Side-chain changes in a minibinder against an HPr domain-containing protein

The target is an HPr domain-containing protein from Eubacteriales, and the sequence here may be one domain of it. The site is a largely hydrophobic helical patch bordered by a strand and loops.

Target sequence: MYGEQRRGIDVMVRAELIVMNEQGIHLGPANTIANLADKFESQIHFKTEYMDVSAKSIINLISGTFRQGDKIICECIGPDEEEALAAMKDLLSGDLEEKKI

Starting minibinder, 93 residues: SKSKKEIEKYYKKARKIILKAAKEAIKEGATEEEARKMISNAVVEAVDLMKDNGFSDREILNILMRALKELLKQPLFKEVAEELLKRVNKFLN

Modelled complex:
């Protein structure tokens, strides 16, 4: 179904997610995010207007200083991109600390 | 693991990236929030540079500790530097 197009550019999924954790993406959430992201072959990125980090990198995640309420774009590119995006949406919406504090 | 010479080389590169962002934030009259975003982006860039050059997580974190301490001297960056140093130190321990 790609037709004549470049293989990576035409096949990606993305969604806007909101960081729900009261303390943002500190080490605990970052570790949980990275461990889940590592289960997928797809590239998984959290993007804002000022940065782009791999969700598979704990150091990237904690360096981003993501805070509660921040809007990020989660982009997934790869053979399991839809499953990866769904997993990130579920994790961030409920998150480690059960969202809806 | 990287030699002492390579670690020092990349510490200088990481420091340059971070301090360039800090200088630009001061020049632009950035608020603390704007400075946080600019510094975070620079730290991510420095991390990516070191990862691309084969540094281990531990080597990267130790380099970041040194570079971020430079920011503690400037009131505009004290909060973000302390936040990042706390997160990096917690990772190391």
């Amino acid at each position: 179904m790609y037709g004549e197009q470049r293989r990576g550019i035409d096949v990606m999924v993305r969604a806007e997610l909101i960081v729900m954790n009261e303390q943002g993406i500190h080490l605990g959430p970052a570790n949980t995010i990275a461990n889940l992201a590592d289960k997928f072959e797809s590239q998984i990125h959290f993007k804002t207007e000022y940065m782009d980090v791999s969700a598979k990198s704990i150091i990237n995640l904690i360096s981003g200083t993501f805070r509660q309420g921040d809007k990020i774009i989660c982009e997934c590119i790869g053979p399991d991109e839809e499953e990866a995006l769904a997993a990130m949406k579920d994790l961030l919406s409920g998150d480690l600390e059960e969202k809806k504090i | 693991s990287k030699s002492k010479k390579e670690i020092e080389k990349y510490y200088k590169k990481a420091r340059k990236i971070i301090l360039k962002a800090a200088k630009e934030a001061i020049k632009e009259g950035a608020t603390e929030e704007e400075a946080r975003k600019m510094i975070s982006n620079a730290v991510v860039e420095a991390v990516d540079l070191m990862k691309d050059n084969g540094f281990s997580d531990r080597e990267i974190l130790n380099i970041l500790m040194r570079a971020l301490k430079e920011l503690l001297k400037q009131p505009l960056f004290k909060e973000v530097a302390e936040e990042l140093l706390k997160r990096v130190n917690k990772f190391l321990n």

Binder helix 2 runs past target Y50, M51, V53, N60 and T65. Helix 3 gathers around target I59, and helix 4 reaches from target R67 across I62 to L27. All the structures and outcomes below come from computer predictions of the interface, not from measurements. Each design is compared with the baseline, meaning the best design up to that point, and every change is in the binder.

R36E/R87V, in helices 2 and 4, is strongly disfavored by the calculation. In the baseline, binder R36 hydrogen bonds to the side chain and backbone of target T65, while binder R87 bonds to the backbone of target I25 and I62. The variant cannot be placed reliably. Neither new side chain can donate such bonds, which probably matters, though the two effects cannot be separated.

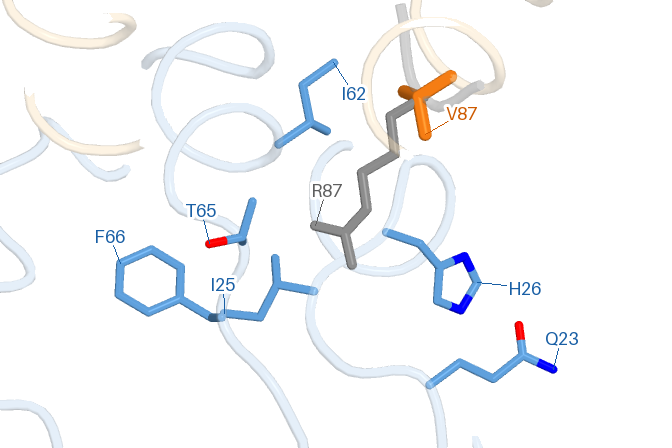
R87V laid onto the earlier design's pose near target I25, H26 and I62, with the old side chain gray, the new one orange and target residues blue. Throughout, dashed lines are the polar contacts of just the one model drawn; the description keeps to bonds found in a majority of the models.

E83W/L84Y, both in helix 4, is predicted to weaken binding. Binder E83 forms a salt bridge with target R67, and its neighbor L84 rests against target S63 and T65. The new arrangement is uncertain, but the aromatic pair gives up the charge and may be too bulky here.

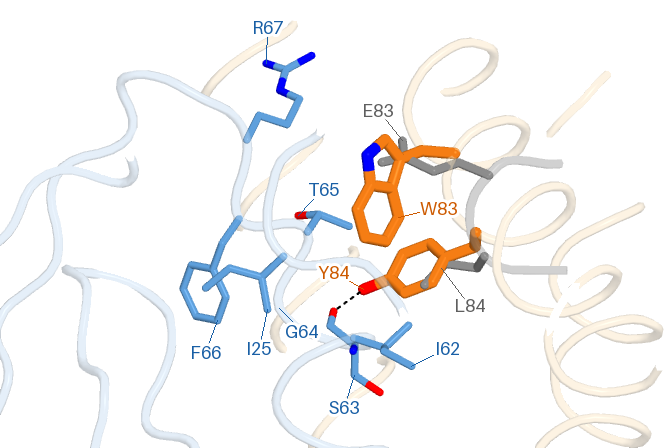
E83W/L84Y beside target S63, T65 and R67.

V47A in helix 2 leaves predicted binding about the same, so the baseline stays. Valine lies against target I59, which the shorter alanine hardly reaches. Elsewhere, binder F91 loses its I59 contact and binder R36 gains a salt bridge with target D70. The valine seems dispensable.

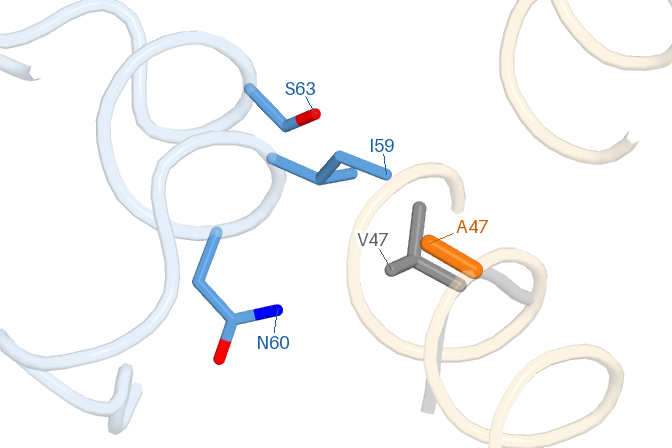
V47A with target I59, N60 and S63.

D57A/E83W, in helices 3 and 4, is predicted to weaken binding greatly. Binder D57 normally sits against target I59, and binder E83 pairs with target R67. No dependable model of the complex emerges, and the loss of either acid could be responsible.

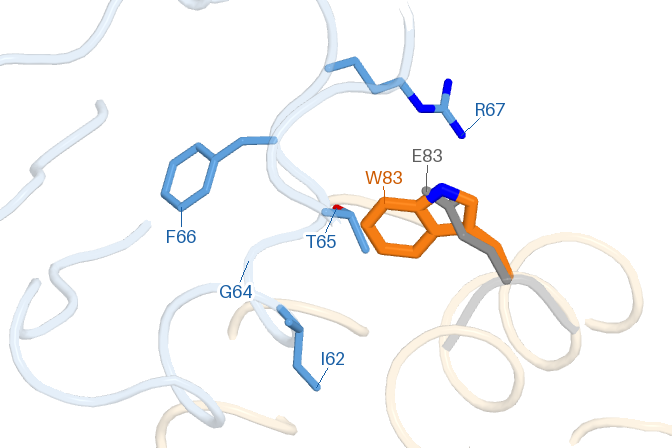
E83W superimposed on the earlier design's pose, near target T65 and R67.

I60Q in helix 3 makes little difference to the calculation and is not kept. Glutamine gives up most of isoleucine's contact with target I59. Meanwhile binder R87 trades its backbone hydrogen bond at target I62 for one at F66 and comes against T65. A polar side chain appears tolerable at binder position 60.

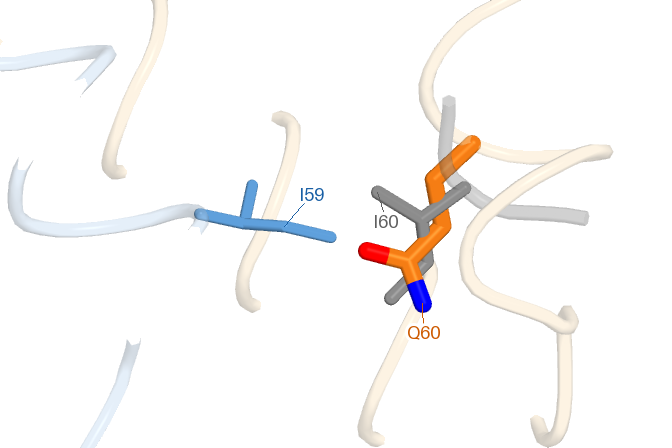
I60Q next to target I59.

D48T in helix 2 is disfavored by the calculation. The aspartate hydrogen bonds to target N60. The variant's placement is unclear, but threonine is branched and neutral, and may be a poorer partner for that amide than a carboxylate.

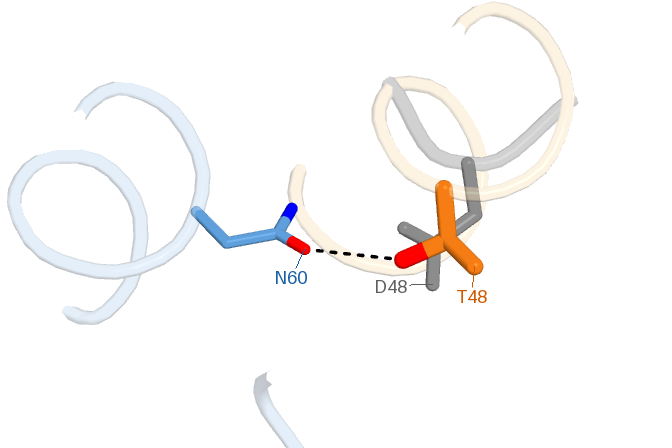
D48T and target N60.

D48Q/E79M, in helices 2 and 4, is predicted to weaken binding. Binder E79 only grazes target R67, so suspicion falls on the bond between binder D48 and target N60. That agrees with D48T, but with paired changes and no trustworthy pose it remains an inference.

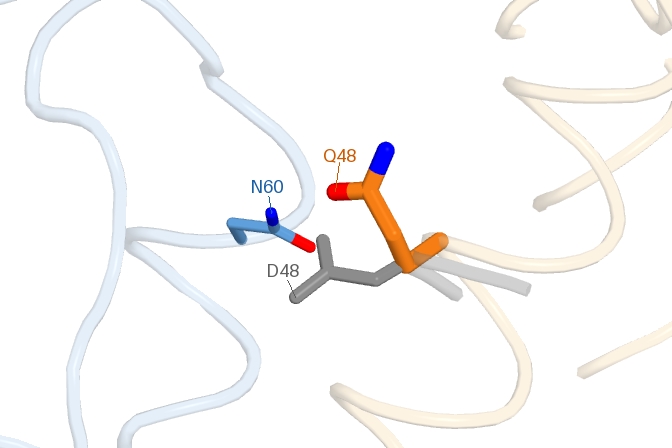
D48Q and target N60.

K37T/S40H, both in helix 2, is heavily disfavored. Binder K37 lies on target Y50 and forms a salt bridge with E49. Binder S40 fits against target M51 and G64 and hydrogen bonds to T65. Histidine may crowd that spot, and threonine lacks lysine's reach and charge, though the model is too uncertain to show either effect.

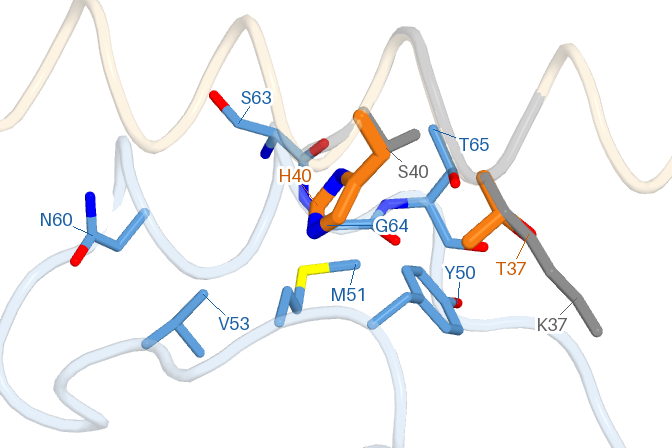
K37T/S40H laid onto the earlier design's pose, with target Y50, M51, G64 and T65.

K37I/E83D, in helices 2 and 4, is disfavored by the calculation. Both original residues form salt bridges, to target E49 and R67 respectively. Isoleucine cannot make the first, and aspartate may be too short for the second. The new contacts cannot be read with confidence.

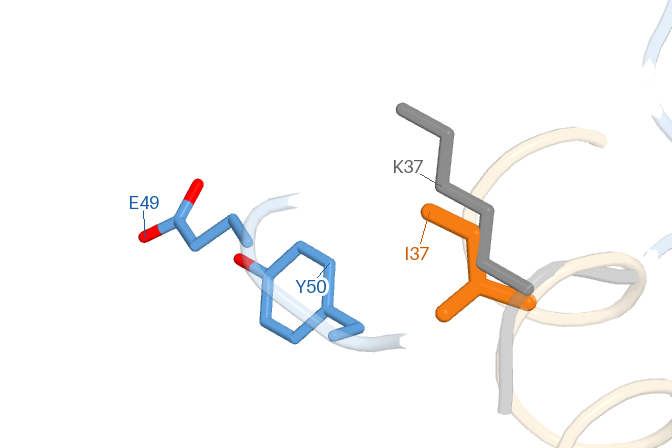
K37I near target E49 and Y50.

K90D in helix 4 is predicted to strengthen binding and becomes the baseline. Both lysine and aspartate touch target L27, so the local contact does not explain the gain. Binder R36 picks up a salt bridge with target D70, but that also appears with V47A, where there is no net benefit.

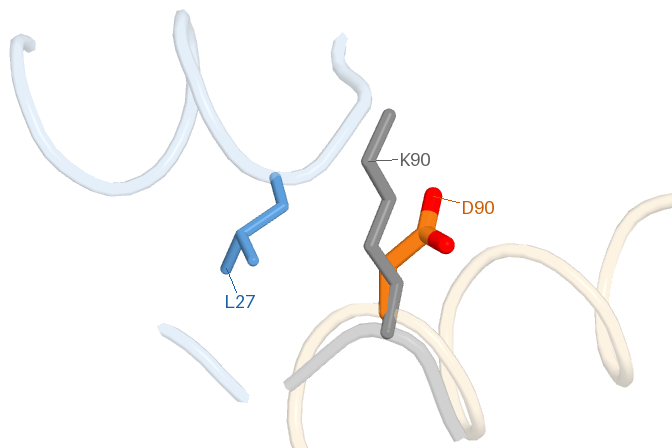
K90D beside target L27.

D57M in helix 3 is predicted to weaken binding sharply. Aspartate contacts target I59, and methionine might look like a better match for a hydrophobic neighbor, yet the variant has no well-defined placement. Perhaps the short, charged side chain supports the binder's local structure, something the contacts do not reveal.

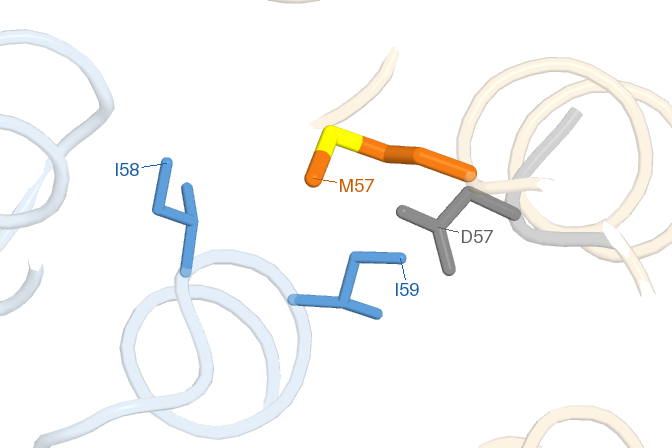
D57M with target I58 and I59.

V47A/V88L, in helices 2 and 4, is favored by the calculation and joins K90D in the baseline. Alanine again withdraws from target I59, while leucine settles against target I62, which valine only brushes. Binder I60 gains contact with I59, and the links from binder R36 to target D70 and binder K51 to target S57 disappear. Since V47A alone is neutral in the starting design, leucine's extra reach is the likelier source of the gain.

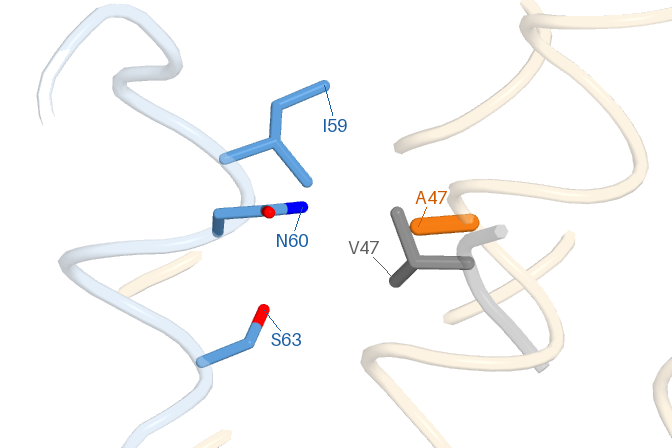
V47A among target I59, N60 and S63.

R36M/F91P, in helices 2 and 4, is strongly disfavored. Binder R36 bonds to target T65, and the ring of binder F91 covers target L27, I58, I59 and I62. There is no reliable pose to inspect, but methionine cannot replace those hydrogen bonds, and proline removes the aromatic ring and may distort the helix.

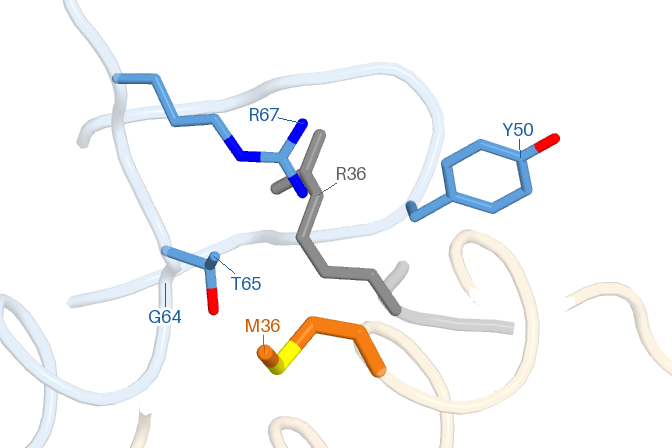
R36M near target T65 and R67.

R36H/K37F in helix 2 is predicted to weaken binding by a wide margin. Histidine keeps a hydrogen bond to target T65 but loses the one to its backbone, along with the R67 contact. Phenylalanine touches target M51 as well as Y50. Nearby, binder S40 loses its hold on target G64 and T65, binder V44 shifts from target S63 to N60, and binder N41 gains a bond to the Y50 backbone. The added contacts apparently cannot offset the thinner network around T65 or the lost positive charges.

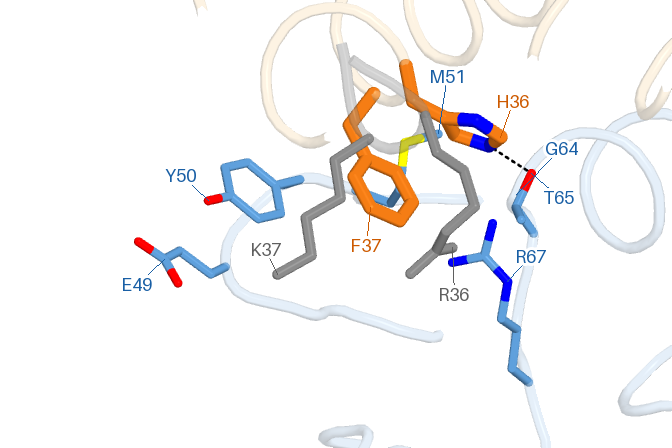
R36H/K37F with target Y50, M51, T65 and R67.

K37D/D57Y, in helices 2 and 3, is strongly disfavored by the calculation. In the baseline, binder K37 rests on target Y50 and binder D57 on target I59, but where the variant sits is uncertain. An acid at position 37 may be repelled by target E49, and tyrosine removes the same short carboxylate that D57M does. Either change, or both, could account for the loss.

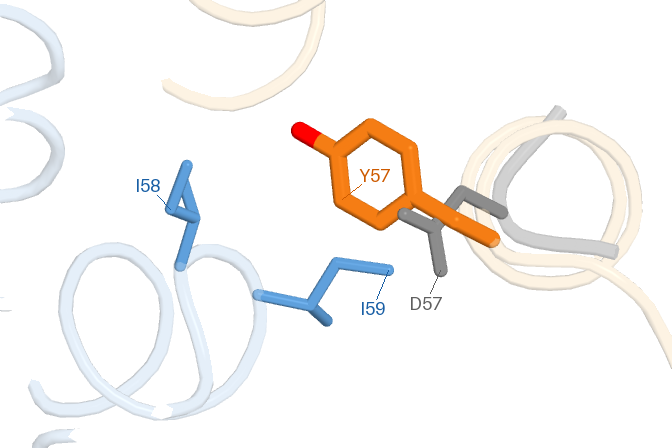
D57Y overlaid on the earlier design's pose, beside target I58 and I59.

K37I on its own is heavily disfavored. Isoleucine touches target Y50 just as lysine does, and binder N41 and V44 even add contacts with target Y50 and N60, so the contacts do not account for the drop. Lysine's charge near target E49 may matter, although this baseline shows no salt bridge between them.

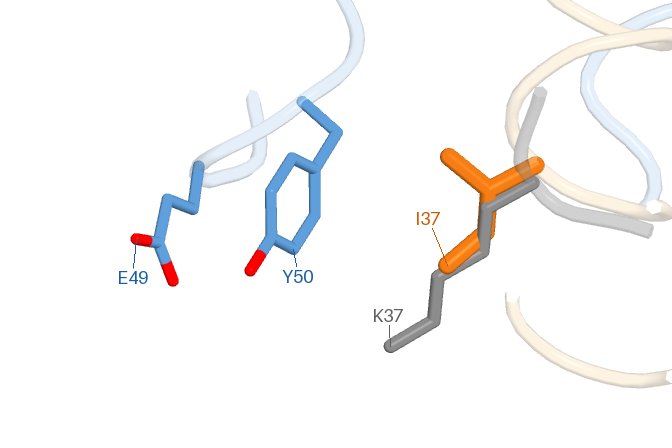
K37I with target E49 and Y50.

I60Q/L61A, both in helix 3, is predicted to strengthen binding and is carried into the baseline. Both original side chains lie against target I59, and both replacements only skim it. Binder S40 now hydrogen bonds to the backbone of target G64 instead of simply resting on it, and leans on T65, while binder R87 comes against target H26. Binder E83 and L88 ease away from target T65 and I62, respectively. Less hydrophobic bulk around I59 may let the binder seat differently. I60Q alone is neutral in the starting design, which hints at L61A or the combination, but L61A is not tested separately.

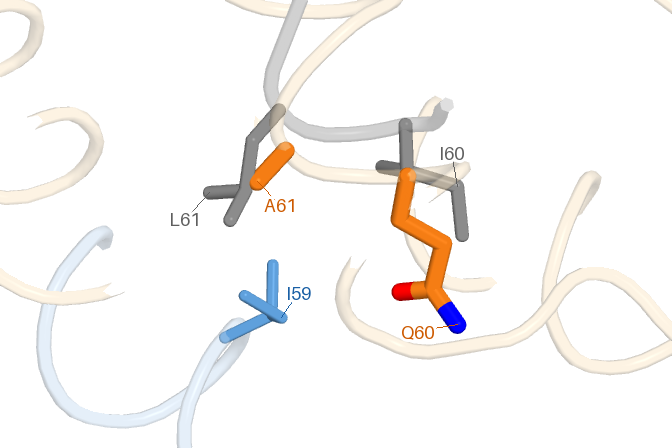
I60Q/L61A beside target I59.

L88F in helix 4 leaves predicted binding essentially unchanged, so leucine stays. In this baseline leucine only brushes target I59, I62 and S63, whereas the phenyl ring presses against I59 and I62. The position seems to have room for a larger hydrophobic group, though the closer contact brings no clear benefit.

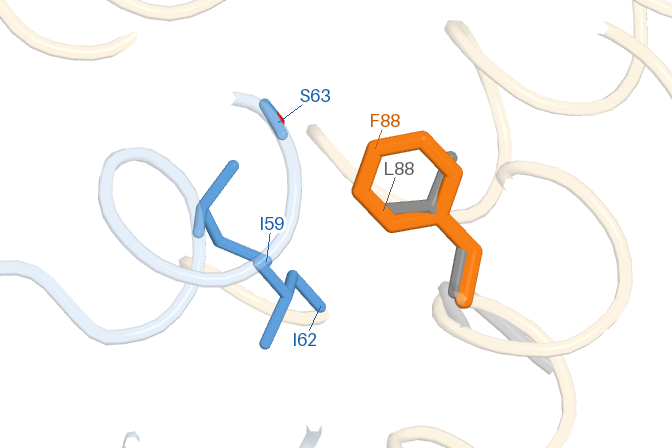
L88F with target I59, I62 and S63.

The best design overall carries V47A/I60Q/L61A/V88L/K90D. It is strongly favored over the starting minibinder by the calculation, and its interface is predicted with confidence.

Final sequence: SKSKKEIEKYYKKARKIILKAAKEAIKEGATEEEARKMISNAVVEAADLMKDNGFSDREQANILMRALKELLKQPLFKEVAEELLKRLNDFLN

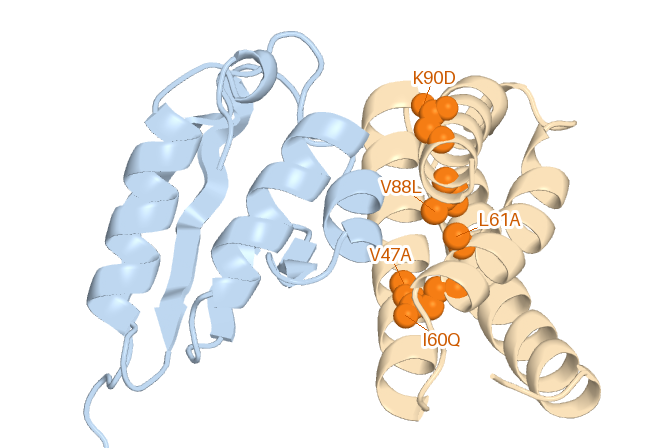
The whole final complex, with the target pale blue, the binder pale orange and the side chains that differ from the start as orange spheres.

Against this target, the predictions favor a hydrophobic center bordered by specific polar contacts. In the center, the ring of binder F91 covers target L27, I58 and I59, binder V44 meets target M51, V53 and S63, and binder L84 lies on target S63 and T65. Leucine or phenylalanine suits binder position 88. More bulk around target I59 is not required, since the best design has alanines at 47 and 61 and glutamine at 60.

Around that center, the predictions favor arginine at binder position 36 and a small serine at 40 for hydrogen bonds to target T65, arginine at 87 for the backbone of target I25 and I62, and glutamate at 83 opposite target R67. Those preferences, like the ones at 84 and 91, rest on paired changes. Single changes support lysine at binder position 37, aspartate at 48 for target N60, and aspartates at 57 and 90, although the contacts offer a clear reason only at 48. The calculation argues against trading the charges at 37 or 57 for hydrophobic groups, and, less directly, against bulky rings at 40, 83 and 84 or a proline at 91.